# An antibody Fv against a STAS domain

Let's begin with a methionine. It sat on a helix of our target, a STAS domain-containing protein from Flavobacteriaceae, and the starting antibody gathered its second heavy-chain loop around it.

Here is the target: MALKIKENNGIFEISGRLSSSNSFQVRKYFEVILKMKHYVRISLEQLDGMDIGSVFEFRALIMYAARRGRVVNFVGDENRRIRGAFLGAGVDLMSYNTMKVTS

And here is the starting Fv: VH: EVQLQQSGAELVKPGASVKLSCKASGYTKNILLMYWVKQRPGQGPEWIGEIIPLLDETKFNEKFKSKATLTVDKSSSTAYIQLSSLTSEDSAVYYCSSIYFDEDEGRFRFYWGQGTTLTVSS VL: DVVMTQTPKFLLVSAGDRVTITCKASQSVDDELAWYQQKPGQSPKLLIYYANNRNTGVPDRFTGSGYGTDFTFTISAVQAEDLAVYFCQQSFSSPRTFGGGTKLEIK

Backbone model:
């Protein structure tokens, strides 16, 4: 259940549970990475759980990246343990993989 | 908890180079970044640059790009700053600082070393 | 570089007074604004990060607020041990930059 972030071959894998207690800080973690990297891939495949607020934090991360001319891609959409949060939020993070936001 | 232990004070001559160290000990995993700050007496701090050890990526303040080289030895969790072609303008206290992500608490932790006094004197 | 204009530069107050320090950024830094305390002869100590998050072990009398360009740091009831120089610092843009500092003295 402890949150863990690992990087392997350019993919950041998050495991454990995302909730209101940690999701803001996790977004800020990746914002720090995006100051150094133009492209960040994040896998949600190993998450045990995710709440609606966490989905909104990750949407905010995508918008942050876009404002800086950078890209965040989310993968692991087949993870059934987090599907309820995406449905509840009405957000498909993978739909943003091709979106650009101009200033 | 992470503790940052910096190397001892240095007295060097103009024109020399010096390498200062900052060792992270205690809990050494999940350090997100380490950075260096210069502070001259009676002045505010200046950010020199930073390393994200996981990415082996650095970023510099352009003011220090030709003066400083930043490295990390990941096996010992030790960051280094090398200062070249020393002048009296380089006399200062040099601090290292780290941001670490505490996975158990899901939050950032922030640490500062005690500082290393560098004196450049003829 | 993002310029952080910190005011006031100097405060002389009595114990128990409310202290307010402001920082204005030359461009938006979102919430990436920190407040540091530096006592004489010591390294900086982080008090507030991401504009309003109190660091572990920091007393409740220290608070921060703001977003974008205008930031405020408050000590609700100053104590003698709060004698220090206080700095804001933005982390939004490279290079990270500090405000000019506020020297706080207690009567």
């Amino acid at each position: 259940m402890a949150l863990k972030i690992k990087e392997n071959n350019g993919i950041f894998e998050i495991s454990g549970r995302l909730s209101s207690s940690n999701s803001f800080q996790v977004r800020k973690y990746f914002e720090v990475i995006l100051k150094m990297k133009h492209y960040v891939r994040i896998s949600l495949e190993q998450l045990d759980g995710m709440d609606i607020g966490s989905v909104f934090e990750f949407r905010a991360l995508i918008m942050y990246a876009a404002r800086r001319g950078r890209v965040v891609n989310f993968v692991g959409d087949e993870n059934r343990r987090i599907r309820g949060a995406f449905l509840g939020a009405g957000v498909d993070l993978m739909s943003y993989n091709t979106m650009k936001v101009t200033s | 908890e992470v503790q940052l232990q910096q190397s001892g004070a240095e007295l060097v001559k103009p024109g020399a180079s010096v390498k200062l160290s900052c060792k992270a000990s205690g809990y050494t995993k999940n350090i997100l970044l380490m950075y260096w700050v210069k502070q001259r007496p009676g002045q505010g701090p200046e950010w020199i640059g930073e390393i994200i050890p996981l990415l082996d990526e650095t970023k510099f303040n352009e003011k220090f790009k030709s003066k400083a080289t930043l490295t990390v030895d990941k096996s010992s969790s030790t960051a280094y700053i090398q200062l070249s072609s020393l002048t009296s303008e380089d006399s200062a206290v040099y601090y290292c600082s780290s941001i670490y992500f505490d996975e158990d608490e899901g939050r950032f932790r922030f640490y500062w070393g005690q500082g290393t006094t560098l004196t450049v004197s003829s | 570089d993002v310029v952080m204009t910190q005011t006031p530069k100097f405060l002389l107050v009595s114990a128990g007074d409310r202290v307010t320090i402001t920082c204005k950024a030359s461009q938006s830094v979102d919430d990436e604004l920190a407040w540091y305390q530096q006592k004489p002869g010591q390294s900086p100590k982080l008090l507030i990060y991401y504009a309003n998050n109190r660091n572990t072990g920091v007393p409740d009398r220290f608070t921060g607020s703001g977003y974008g360009t205008d930031f405020t740091f408050t000590i609700s009831a100053v104590q003698a041990e709060d004698l220090a120089v206080y700095f804001c610092q933005q982390s939004f843009s490279s290079p990270r930059t500090f405000g000019g500092g506020t020297k706080l003295e207690i009567k």

That methionine was M36. Numbering runs sequentially along each chain, and I'll label antibody residues heavy or light; unlabelled contact partners belong to the target. Every structure and binding outcome here was computed, and none was measured. Each variant was built on the best design so far, the incumbent, and compared with it.

## 1. Heavy F101->S / light N53->G

Heavy F101, in CDR-H3, lay against L3, Q25 and Y29, while light N53 only grazed F24. The variant was predicted to bind far more weakly than the incumbent. No reliable pose emerged. Losing the large hydrophobic ring was the likelier cause, though the swaps were never separated.

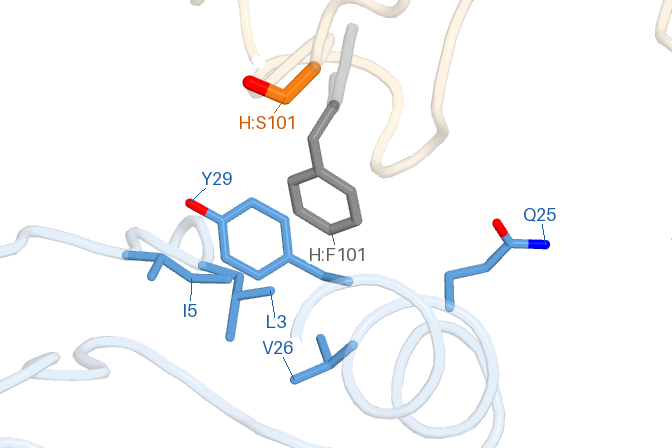
Heavy F101->S laid onto the earlier pose near L3, Q25 and Y29, with the old side chain gray, the new one orange and target residues blue. Here and below, any dashes link polar atoms that lie close in one sampled model; the text follows the consensus of the predictions, so the two can differ.

## 2. Heavy L32->Y / L55->V

Heavy L32, in CDR-H1, touched Y29 and V32; heavy L55, in CDR-H2, touched I33 and K37. Adding these swaps made predicted binding much weaker. The tyrosine kept only V32, the valine only K37, and heavy I52 also lost I33. One bulkier and one shorter side chain probably spoiled the hydrophobic fit.

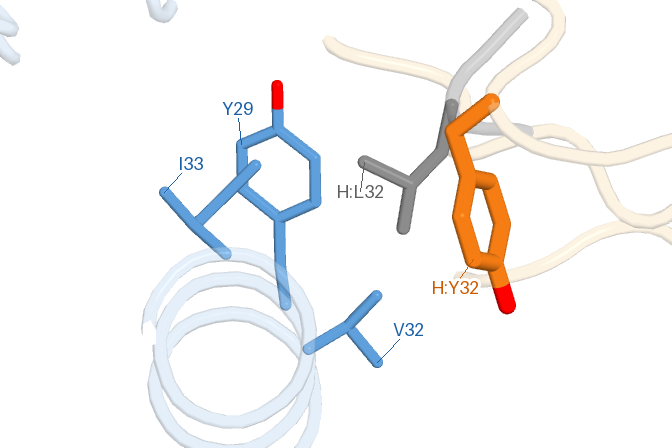
Heavy L32->Y beside target Y29, V32 and I33.

## 3. Heavy L55->I

Now take heavy L55 alone, resting on I33 and K37. After the swap, the modelled antibody held on about as tightly as the incumbent, which stayed. Isoleucine kept both partners, so an equally large hydrocarbon apparently served as well.

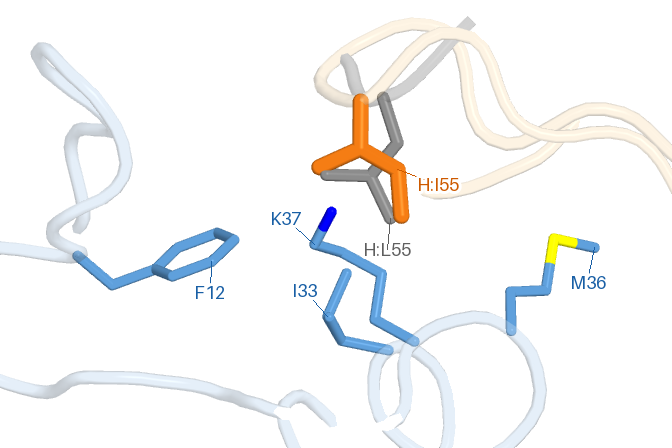
Heavy L55->I among target F12, I33, M36 and K37.

## 4. Light F92->Y / S93->D

In CDR-L3, light F92 leaned on R68 and hydrogen-bonded to it through its backbone; light S93 had no lasting partner. Predicted affinity was higher, and this variant became the incumbent. Tyrosine preserved both interactions, and aspartate added a salt bridge to R68. That charge pairing plausibly helped, but neither swap was tried alone.

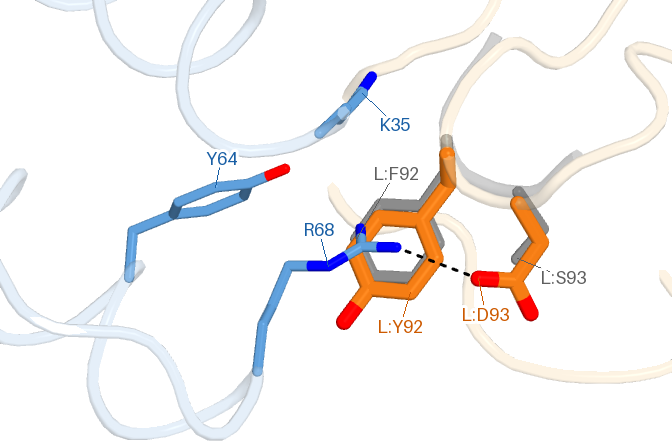
Light F92->Y / S93->D near target K35, Y64 and R68.

## 5. Heavy L54->V / light E32->D

Heavy L54 rested on E7. Light E32, in CDR-L1, paired with K35 but sat near the like-charged E31. These swaps seemed not to matter for predicted binding, and were dropped. Valine just brushed E7 and I33. Aspartate kept the salt bridge and escaped E31, but light D31 now approached it, so the repulsion may simply have moved.

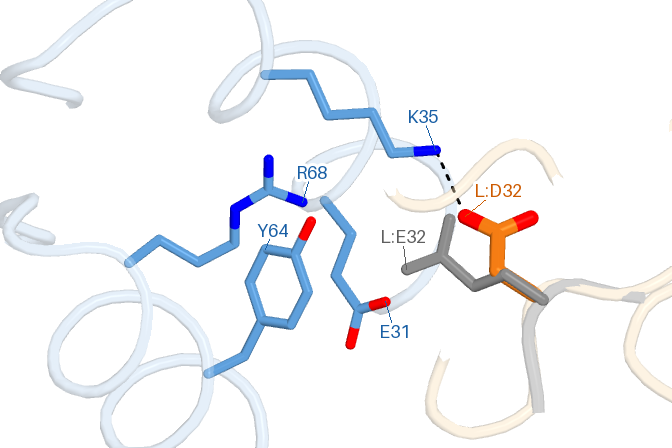
Light E32->D near target E31, K35, Y64 and R68.

## 6. Heavy F108->L

Heavy F108, in CDR-H3, lay on K28 and Y29, its backbone hydrogen-bonded to Q25. The variant was expected to bind more strongly, and took over as incumbent. Leucine kept all of this. Nearby, heavy L32 gained I33, heavy F101 traded Q25 for V26, and heavy E103 exchanged a hydrogen bond to I5 for a backbone pairing with L3. The smaller side chain perhaps let the loops settle closer.

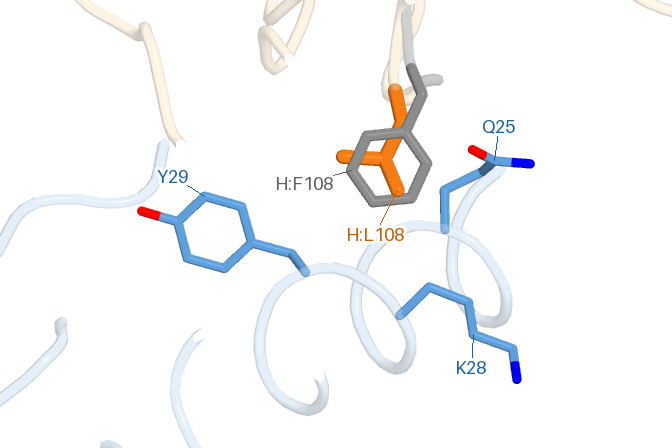
Heavy F108->L against target Q25, K28 and Y29.

## 7. Light Y49->T

Light Y49, a framework residue, only skimmed Q25. Adding the swap left predicted binding about the same, so the incumbent remained. Threonine had no persistent contact, and light Y92 picked up Y64. The old ring evidently contributed little.

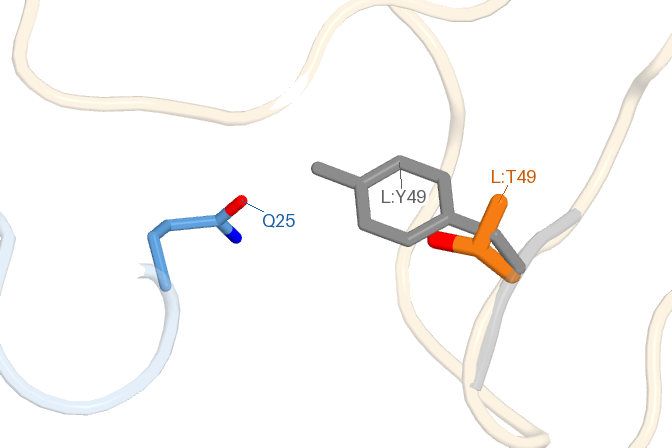
Light Y49->T near target Q25.

## 8. Light Y50->Q

Next door, in CDR-L2, light Y50 covered F24 and K28. After the swap, the modelled hold was far looser. Glutamine found no stable partner, the pose shifted, and heavy-chain contacts with L3, V26 and V32 were lost. A ring against phenylalanine and the lysine's hydrocarbon stem had probably steadied the whole arrangement.

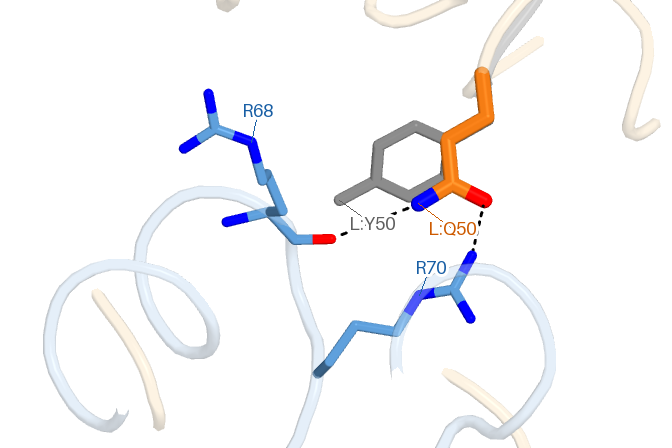
Light Y50->Q, with the old binder laid onto the new pose and target R68 and R70 drawn.

## 9. Heavy R107->K

Heavy R107, in CDR-H3, rested against Q25. Predicted affinity was similar, and the incumbent stayed. Lysine made the same contact, suggesting that either long, positive side chain would do.

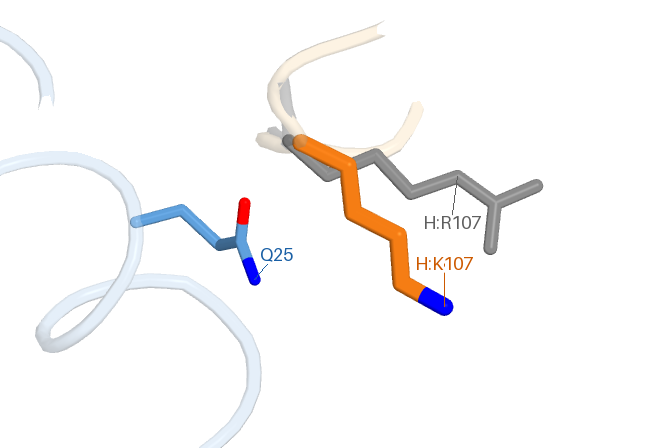
Heavy R107->K beside target Q25.

## 10. Heavy L55->I / L108->T

Heavy L55 touched I33 and K37; heavy L108 lay on K28 and Y29 and bonded to Q25. The pair seemed to hurt predicted binding badly. The antibody docked differently, with isoleucine on I62, M63 and Y96 and threonine at G69. Since heavy L55->I had been neutral earlier, suspicion fell on the small, polar threonine.

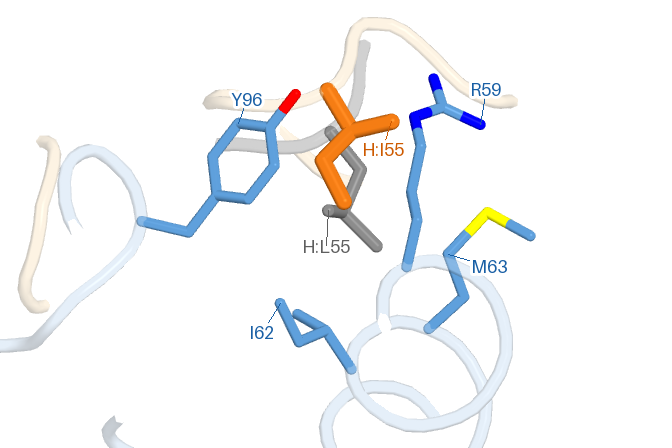
Heavy L55->I, with the old binder laid onto the new pose, near target R59, I62, M63 and Y96.

## 11. Heavy R107->Q / light E32->W

Heavy R107 touched Q25. Light E32, still near E31, bridged to K35 and hydrogen-bonded to Y64. The variant was predicted to bind far more weakly, and yielded no trustworthy pose. Replacing the lysine's acidic partner with a bulky ring could explain that, though the glutamine may have shared the blame.

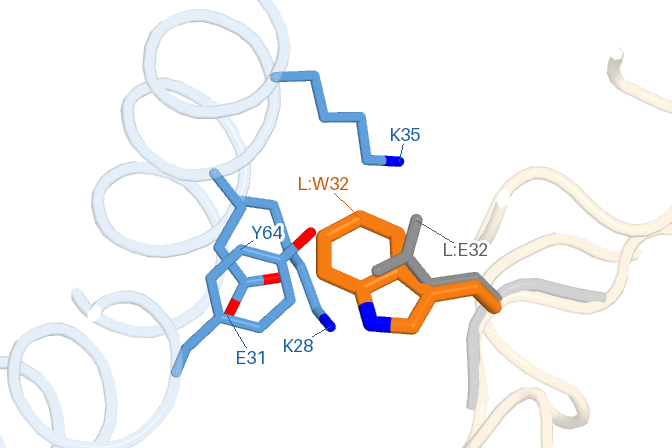
Light E32->W laid onto the earlier pose, among target K28, E31, K35 and Y64.

## 12. Heavy I52->M

Back at our methionine, heavy I52 of CDR-H2 nestled against V32, I33 and M36. Adding the swap made no clear difference to computed binding, and it was not kept. The new side chain reached the same partners, while heavy L55 took over F12 from heavy L54. This patch apparently accepted another flexible or branched hydrophobe of similar size.

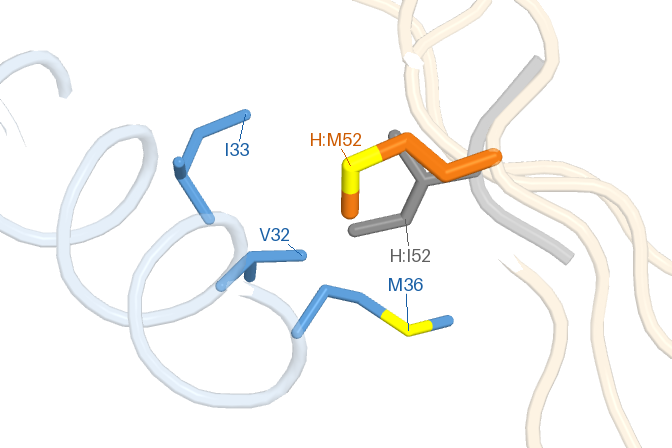
Heavy I52->M against target V32, I33 and M36.

## 13. Light Y92->H

Light Y92 held R68 through a backbone hydrogen bond. After the swap, the modelled grip was about as tight, and tyrosine stayed. Histidine hydrogen-bonded to R68 and lay against it, while light D93 lost its salt bridge. The changes may have cancelled, so that bridge did not look indispensable.

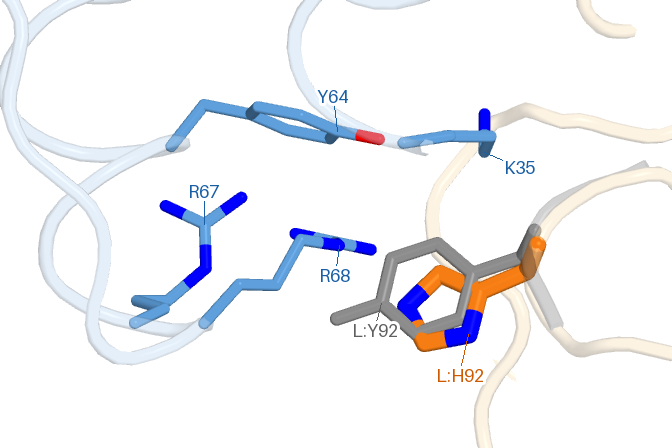
Light Y92->H near target K35, Y64, R67 and R68.

## 14. Heavy L55->I / L108->I

Again, heavy L55 sat on I33 and K37, and heavy L108 on K28 and Y29, bonded to Q25. Predicted affinity was lower. The hydrogen bond survived, but position 55 lost I33 and position 108 lost Y29. Isoleucine, like threonine, branches next to the backbone, which may have suited 108 poorly, although neither was tried there alone.

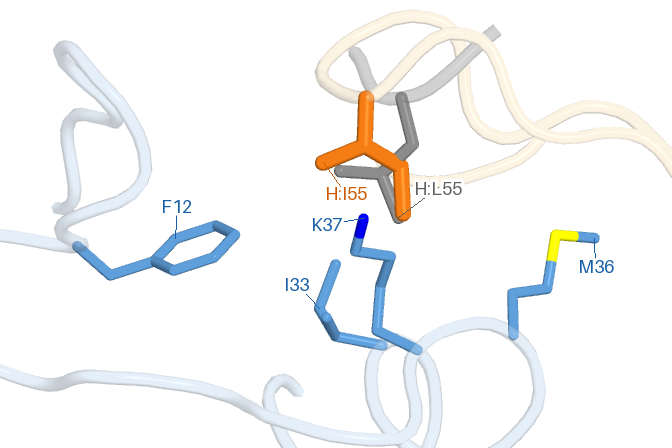
Heavy L55->I among target F12, I33, M36 and K37.

## 15. Heavy E57->Y / light D93->P

Heavy E57, in CDR-H2, touched M36, and light D93 paired with R68. These swaps seemed to hurt predicted binding severely. Tyrosine still met M36, but proline touched nothing consistently, the pose moved, and light Y92 lost its bond to R68. Proline may have both removed the charge and distorted the loop; the tyrosine's share was unknown.

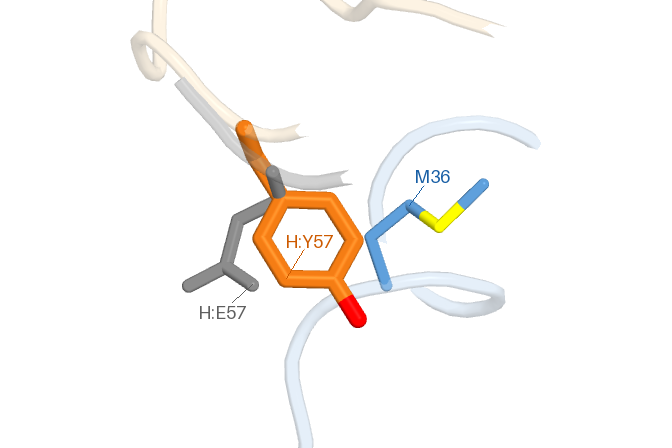
Heavy E57->Y beside target M36.

## 16. Light Y50->R

Light Y50 lay across F24 and K28. The variant was expected to bind far more weakly. Arginine kept K28 and bridged to E31, but lost F24 and brought positive charge close to R27 and K28. Light D31 and D93 lost their salt bridges, though light E32 gained one with R68. As with glutamine, the missing ring probably mattered, here compounded by repulsion.

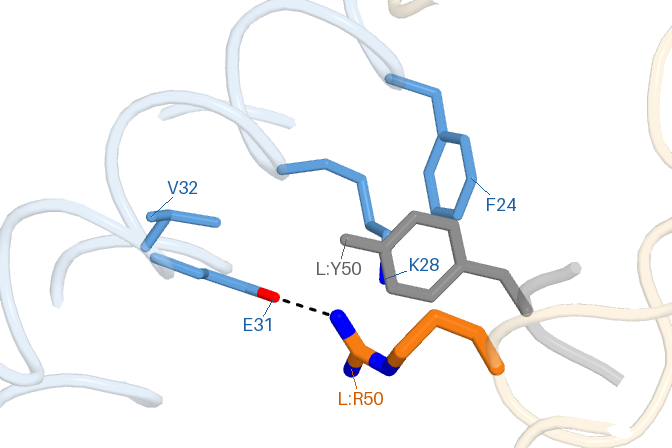
Light Y50->R among target F24, K28, E31 and V32.

## What this target wanted

The best design came from variant 6 and carried heavy F108->L with light F92->Y / S93->D. It had a confidently modelled interface and was predicted to bind far better than the start.

Here is its sequence: VH: EVQLQQSGAELVKPGASVKLSCKASGYTKNILLMYWVKQRPGQGPEWIGEIIPLLDETKFNEKFKSKATLTVDKSSSTAYIQLSSLTSEDSAVYYCSSIYFDEDEGRLRFYWGQGTTLTVSS VL: DVVMTQTPKFLLVSAGDRVTITCKASQSVDDELAWYQQKPGQSPKLLIYYANNRNTGVPDRFTGSGYGTDFTFTISAVQAEDLAVYFCQQSYDSPRTFGGGTKLEIK

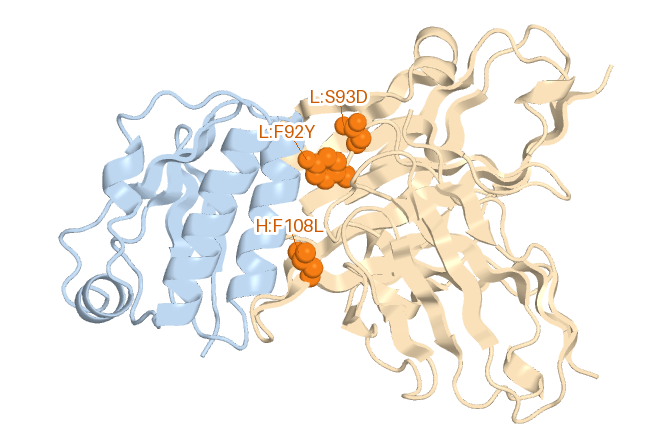
The final complex, with the target pale blue, the binder pale orange and the side chains changed from the start as orange spheres.

So what did the predictions favor? On the heavy side, they favored hydrophobic cover for Y29, V32, I33 and M36: leucine at 32, leucine or isoleucine at 55, isoleucine or methionine at 52, phenylalanine at 101, and leucine over phenylalanine at 108. Heavy 107 accepted arginine or lysine.

On the light side, they favored tyrosine at 50 over F24 and K28, a ring at 92 beside R68, and acids at 30, 31, 32 and 93 facing R67, K28, K35 and R68 respectively.

They argued most directly against glutamine or arginine at light 50. With less certainty, because the swaps came in pairs, they warned against shrinking heavy 101 or 55, bulky rings at either chain's position 32, threonine or isoleucine at heavy 108, and proline at light 93.